The target is bacterial 3-dehydroquinate dehydratase.

Target sequence: MDLKTLRTTDQRWEIALLSGPNTTSQLQPADAFERELHMWGDSLGIAVQHFQSNHEGKLLEYVHANAGHVNGFLVNPGGLVRVGESLRHVLKDAKKPAIEVHLSQEELRGESIFAPSVTGIFAGPGRHAVLGALVALSLALDDLDFLNPEGTSEINRSHGNPRSLYG

Starting minibinder: SEEELRQYLRLIKALHDAIKSLPREERERVGLEMQSRQRDAGNLEDNIDGLARFRDWLAREFPDNPAVAEAKARVERIRAQ

Computed backbone of the complex, before any changes:
């Protein structure tokens, strides 16, 4: 299926996938996953880049270095899902839309802290959660009114209540 | 399967269009409902079923919305293949 037919613009958005601690086994074989990401990006007409680290500090530095040119983030928090407050904060401060993804349902058993910094959560279909999130984020980026950047200055109430991708 | 993947992605698109049509003040509540149904899914088929149940909830919540009605009709045509 030509995934560009899902899009409402032809803008080549730049989306970065962040993968946190202990996500390495989900991403094996790593070269096959990277090829799959690039194939999905090409099919959607977007640019996808991926950064994985077991070090939260490196993820923070990556966001700082890339937020200026990246249009949106996917975040697979891994071991940071309940403790990655610094990553959550830097994603919120970047003021770019972000979608939380999980390649295994078991990682989402507990409450995620990332809801205030993300606009949606995709989990369950393994690696296809990433593709679903890429589609959803691309569609949201195509519709600037849908994201409502001015209104999102108030998007996160305190205490982790989600401000969904759609509100 | 490839067909299941097509259904999944088309459903995401249909739901995006339906939610876009809603009053902005409804979006937080609607998004929370969508997220809850995705968190319970275990595979692609279960995710499709979860999103389909969300679409049905959306149709009950906004029964007169044309985009919501179109999202329901699109999924039904896809499944009838």
């Amino acid at each position: 299926m030509d995934l560009k037919t899902l899009r409402t613009t032809d803008q080549r958005w730049e989306i970065a996938l962040l993968s946190g601690p202990n996500t390495t086994s989900q991403l094996q074989p790593a070269d096959a996953f990277e090829r799959e990401l690039h194939m999905w990006g090409d099919s959607l007409g977007i640019a996808v880049q991926h950064f994985q680290s077991n070090h939260e500090g490196k993820l923070l530095e990556y966001v700082h270095a890339n937020a200026g040119h990246v249009n949106g983030f996917l975040v697979n928090p891994g071991g940071l899902v309940r403790v990655g407050e610094s990553l959550r904060h830097v994603l919120k401060d970047a003021k770019k839309p972000a979608i939380e993804v999980h390649l295994s349902q078991e990682e989402l058993r507990g409450e995620s802290i990332f809801a205030p910094s993300v606009t949606g959560i995709f989990a369950g279909p393994g690696r296809h959660a990433v593709l679903g999130a890429l589609v959803a984020l691309s569609l949201a980026l195509d519709d600037l009114d849908f994201l409502n950047p001015e209104g999102t200055s108030e998007i996160n109430r305190s205490h982790g209540n989600p401000r969904s991708l759609y509100g | 399967s490839e067909e299941e993947l097509r259904q999944y992605l088309r459903l995401i698109k249909a739901l995006h269009d339906a939610i876009k049509s809603l009053p902005r003040e409804e979006r937080e509540r609607v998004g929370l409902e969508m997220q809850s149904r995705q968190r319970d899914a275990g595979n692609l088929e279960d995710n499709i079923d979860g999103l389909a149940r969300f679409r049905d909830w959306l149709a009950r919540e906004f029964p007169d919305n044309p985009a919501v009605a179109e999202a329901k009709a699109r999924v039904e045509r896809i499944r009838a293949q």

Every structure and binding outcome described here is a computational prediction, not a measurement.

## Design 1

What does M34→D do in the binder's second helix?

Result: It is expected to reduce affinity. M34 rests against target Y166, whereas aspartate finds no steady partner, probably because a short, charged side chain suits the aromatic ring poorly. The starting design remains the baseline.

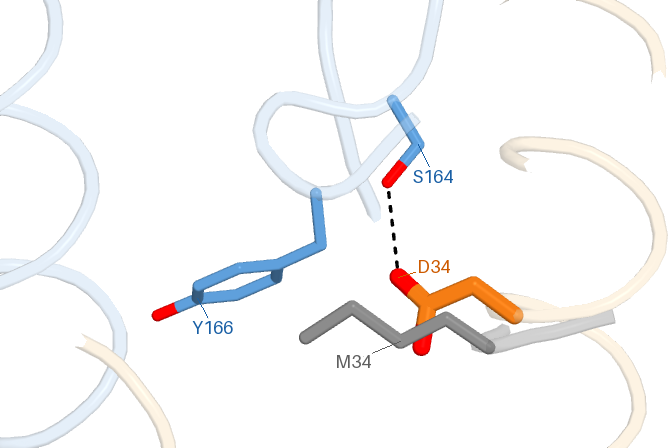
M34→D with target S164 and Y166, showing the old side chain in gray, the new in orange and target residues in blue. Only one of the repeated predictions is pictured each time, with dashes for its possible hydrogen bonds; the text counts only contacts that most of the models share.

## Design 2

How does K13→I in the first helix fare?

Result: It comes out far behind in the prediction. K13 lies against target L6 and L139, presumably through lysine's long hydrocarbon stem. The isoleucine variant cannot be placed reliably on the target, so the cause is unclear.

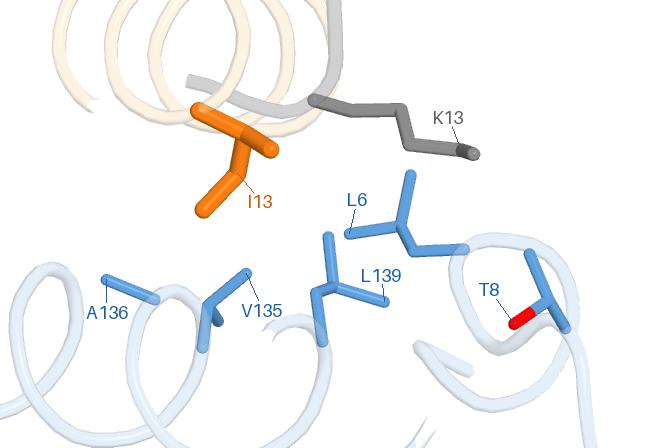
K13→I with target L6, V135, A136 and L139.

## Design 3

What happens with N47→K in the third helix?

Result: This substitution is expected to enhance affinity. N47 sits against target G124 and P125. Lysine keeps the P125 contact and hydrogen-bonds to the target backbone at A123 and G167, likely because its longer side chain brings an amine within reach of carbonyl oxygens. Binder Q35 and Q38 also gain hydrogen bonds to target Y166 and G167, respectively. K47 joins the baseline.

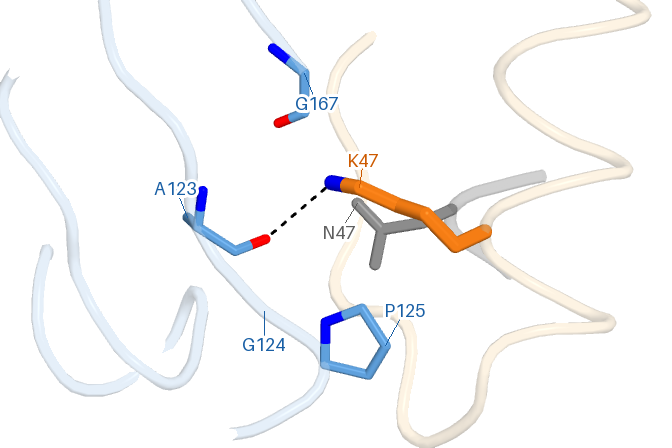
N47→K with target A123, G124, P125 and G167.

## Design 4

What is the effect of I19→Y in the first helix?

Result: The design comes out behind the baseline in the prediction. Tyrosine keeps isoleucine's contact with target F146 and adds L165, but binder I12 leaves target A136 and binder R24 no longer rests against target E150. The larger ring may unsettle the surrounding fit.

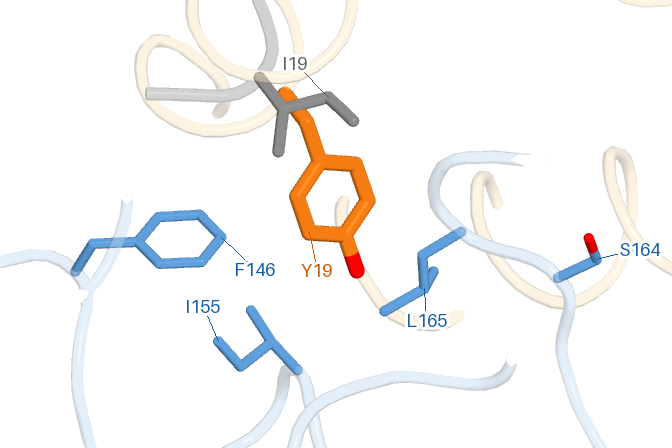
I19→Y with target F146 and L165.

## Design 5

How do Y8→Q in the first helix and R27→E in the second work together?

Result: They are expected to reduce affinity greatly. In the baseline, Y8 lies against target G132, while R27 hydrogen-bonds to the backbone of target F146. The variant has no dependable binding orientation. Glutamate cannot donate arginine's hydrogen bond and glutamine lacks tyrosine's broad ring, so either substitution could be responsible.

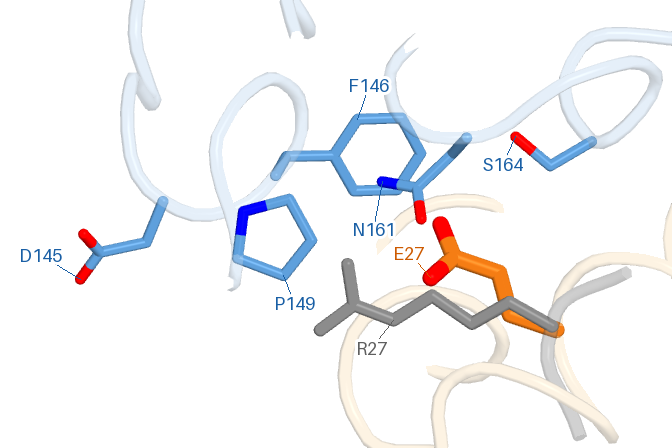
R27→E laid onto the baseline pose, with target D145, F146 and N161.

## Design 6

What about K13→V together with E28→Y in the second helix?

Result: In the prediction, this pair comes out behind. Valine retains lysine's contacts with target L6 and L139. Where E28 has no steady partner, tyrosine hydrogen-bonds to target E100 and meets A115, V118 and I121. The binder shifts, however, and its M34 leaves target Y166, so the new contacts may cost more useful ones.

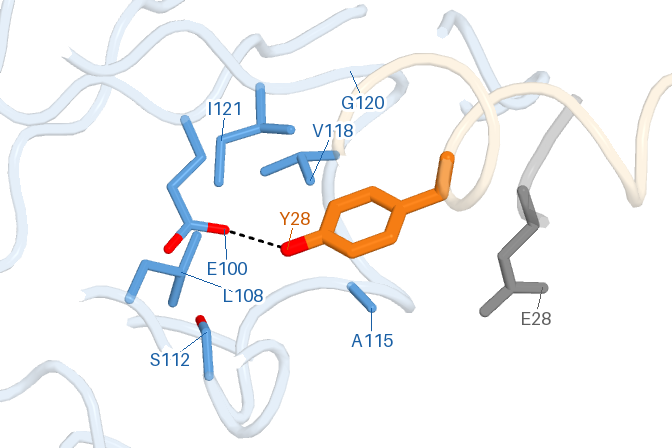
E28→Y with target E100, A115, V118 and I121, the old binder laid onto the new pose.

## Design 7

What follows from A41→L in the loop before the third helix and L51→E within that helix?

Result: Affinity is expected to drop sharply. Binder position 41 trades a faint contact with target P125 for faint ones with Q105 and A123, and position 51 stops grazing target G167. Added bulk in the loop or a charge that disturbs helix packing could be the cause.

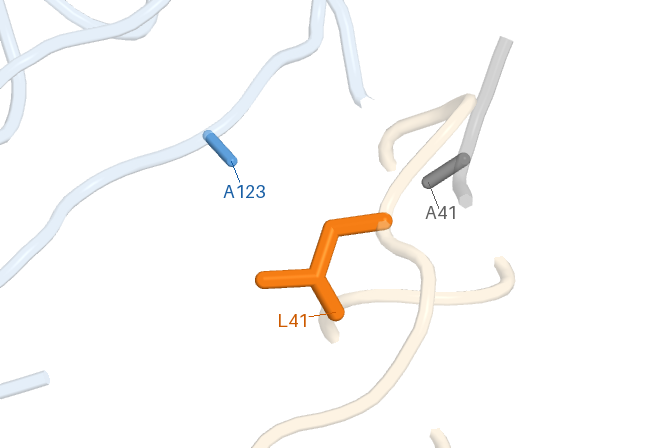
A41→L with target A123.

## Design 8

Does pairing I19→M with Q38→S in the second helix make a difference?

Result: The design comes out about level in the prediction, and the baseline stays. Methionine only brushes target F146, and serine loses glutamine's hydrogen bond to the backbone of target G167. Binder R27 settles against F146, which may compensate.

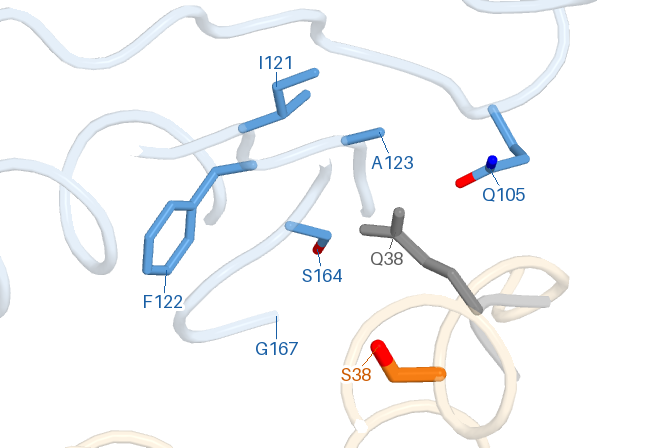
Q38→S with target Q105, I121 and G167.

## Design 9

How does the binder respond to E2→L in the first helix and N43→Y in the loop?

Result: It falls far behind in the prediction. E2 and N43 graze target M1 and P125, respectively, and neither replacement holds a steady contact. The binder shifts and its R24 loses a salt bridge to target E150, but these contacts do not reveal which substitution matters.

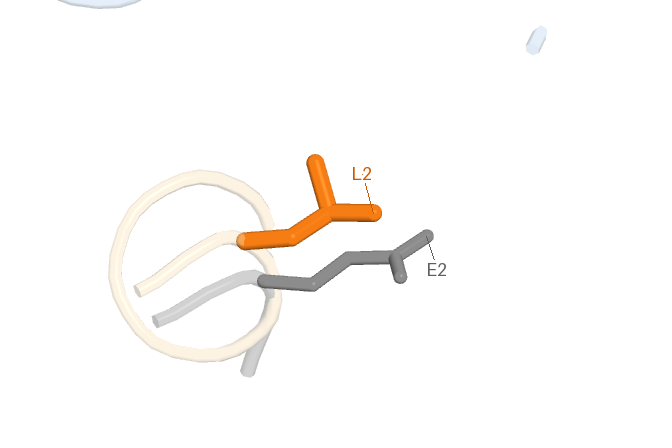
E2→L, with the old binder laid onto the new pose.

## Design 10

What if R27→L is combined with K47→W?

Result: The pair is expected to reduce affinity substantially. Leucine loses the hydrogen bond to the backbone of target F146. Tryptophan covers target A123, G124 and P125 but makes none of lysine's hydrogen bonds. Nonpolar surface seems a poor exchange for these polar anchors, although the two effects cannot be separated.

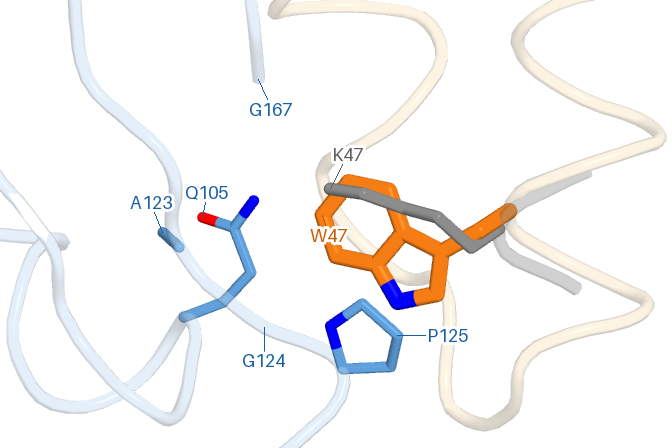
K47→W with target A123, G124, P125 and G167.

## Design 11

Where do M34→F and K47→L leave the design?

Result: They leave it far behind in the prediction. Phenylalanine meets target F122 instead of Y166. Leucine stays against target P125 but has no amine for the backbone of A123 and G167, a plausible part of the loss.

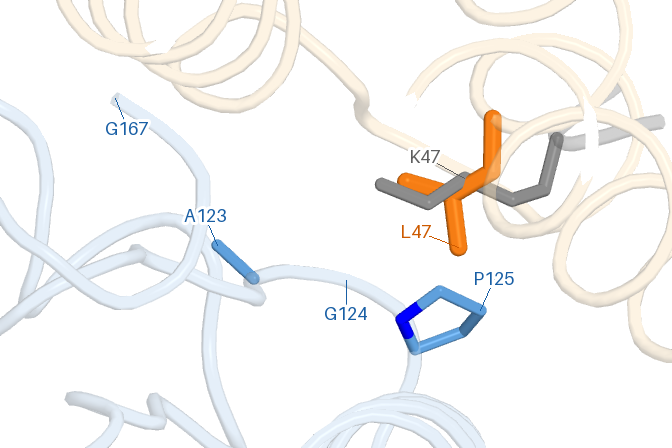
K47→L with target A123, P125 and G167.

## Design 12

What does M34→F do alone?

Result: It is expected to reduce affinity. Phenylalanine keeps the contact with target Y166, but the binder shifts and its Q35 loses hold of that residue. Flexible methionine may fit here more easily than a rigid ring. The setback is smaller than in design 11, suggesting that K47→L carries its own cost there.

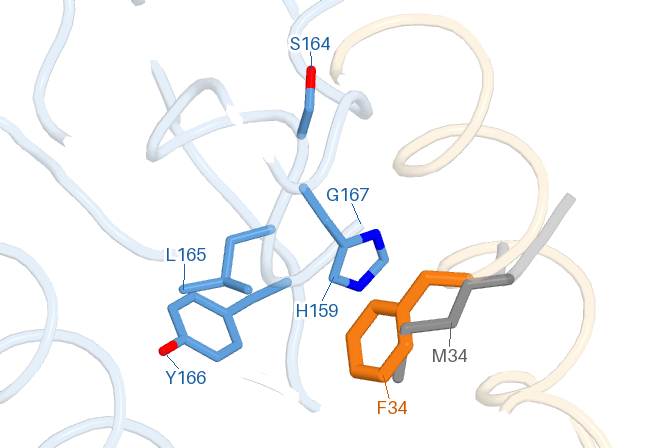
M34→F with target S164, L165 and Y166.

## Design 13

How do E28→Q and A41→S compare with the baseline?

Result: Together they come out behind in the prediction. Glutamine gains a marginal contact with target N161, and serine, like alanine, skims target P125. Binder R24 loses its salt bridge to target E150, but that also happens in design 8 without a net penalty, so the contacts explain little.

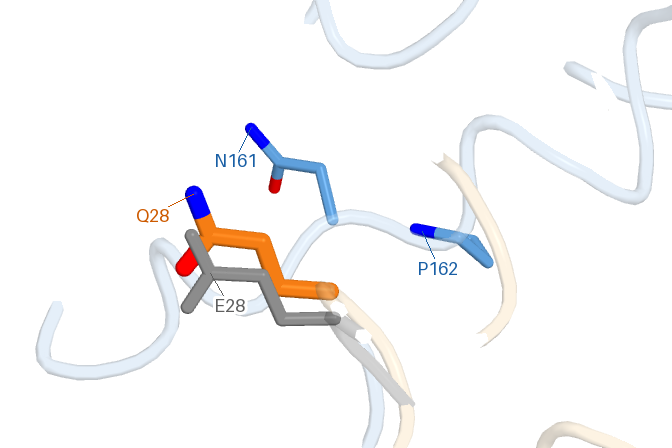
E28→Q with target N161 and P162.

## Design 14

What comes of L44→F in the third helix?

Result: A large reduction in affinity is expected. Both side chains lie against target P125 and H128, while binder Q35 loses its contacts with target Y166. The ring may fit less well than leucine, though the contacts alone do not account for so large an effect.

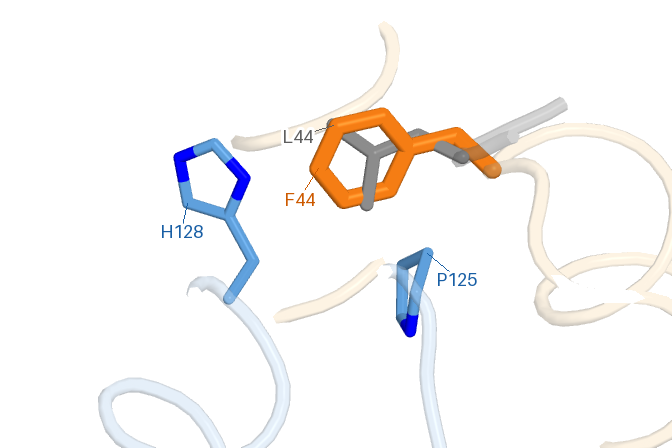
L44→F with target P125 and H128.

## Design 15

What happens when R37→Y in the second helix accompanies G42→E in the loop?

Result: The pair comes out ahead in the prediction and joins the baseline. Binder position 37 has no steady target contact before or after, and position 42 still only grazes target P125. Elsewhere, the backbone of binder Q38 gains a hydrogen bond to target Q105, and binder Q38 and K47 close against target G167, while some first-helix contacts disappear. The benefit is probably indirect and cannot be assigned to either substitution.

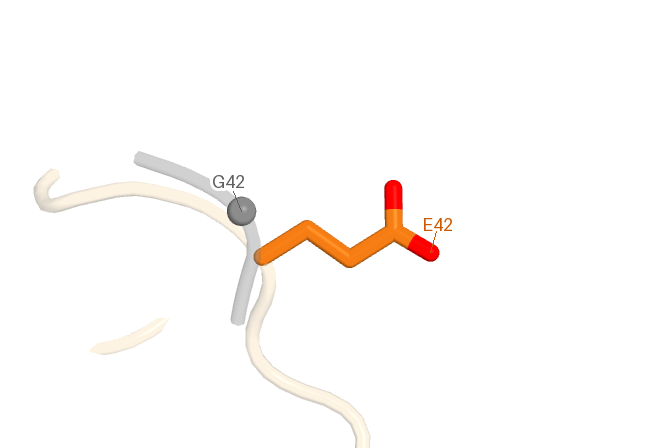
G42→E, with no target residue near enough to be drawn.

## What does this target want from a binder?

Design 15 is the best overall. It carries R37→Y, G42→E and N47→K, and comes out far ahead of the start in the prediction, with a confidently modelled interface.

Final sequence: SEEELRQYLRLIKALHDAIKSLPREERERVGLEMQSYQRDAENLEDKIDGLARFRDWLAREFPDNPAVAEAKARVERIRAQ

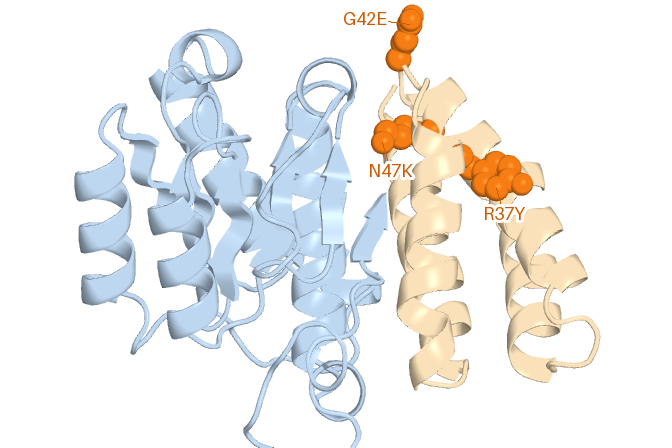
The final complex, with the target in pale blue, the binder in pale orange and the substituted side chains as orange spheres.

The predictions favor long, positively charged hydrogen-bond donors that reach the target's backbone. The clearest case is binder K47, which bonds to target A123, G124 and G167. Binder R27 plays a similar role at target F146, although it is only ever changed alongside another position.

They also favor keeping aliphatic side chains where they already fit. Binder L5 and L9 meet target L131, binder I12 meets target F122, and binder L44 meets target P125. Lysine is preferred at binder position 13, against target L6 and L139, and methionine at 34, although M34 is not among the final design's main contacts. Binder K20, E28 and D40 add salt bridges to target D143, R163 and R109, respectively, and binder Y37 and E42 are best kept together.

The predictions argue against the aromatic replacements tried at binder positions 19, 34 and 44, aspartate at 34, isoleucine at 13, and combinations that trade the backbone-binding donors for nonpolar side chains.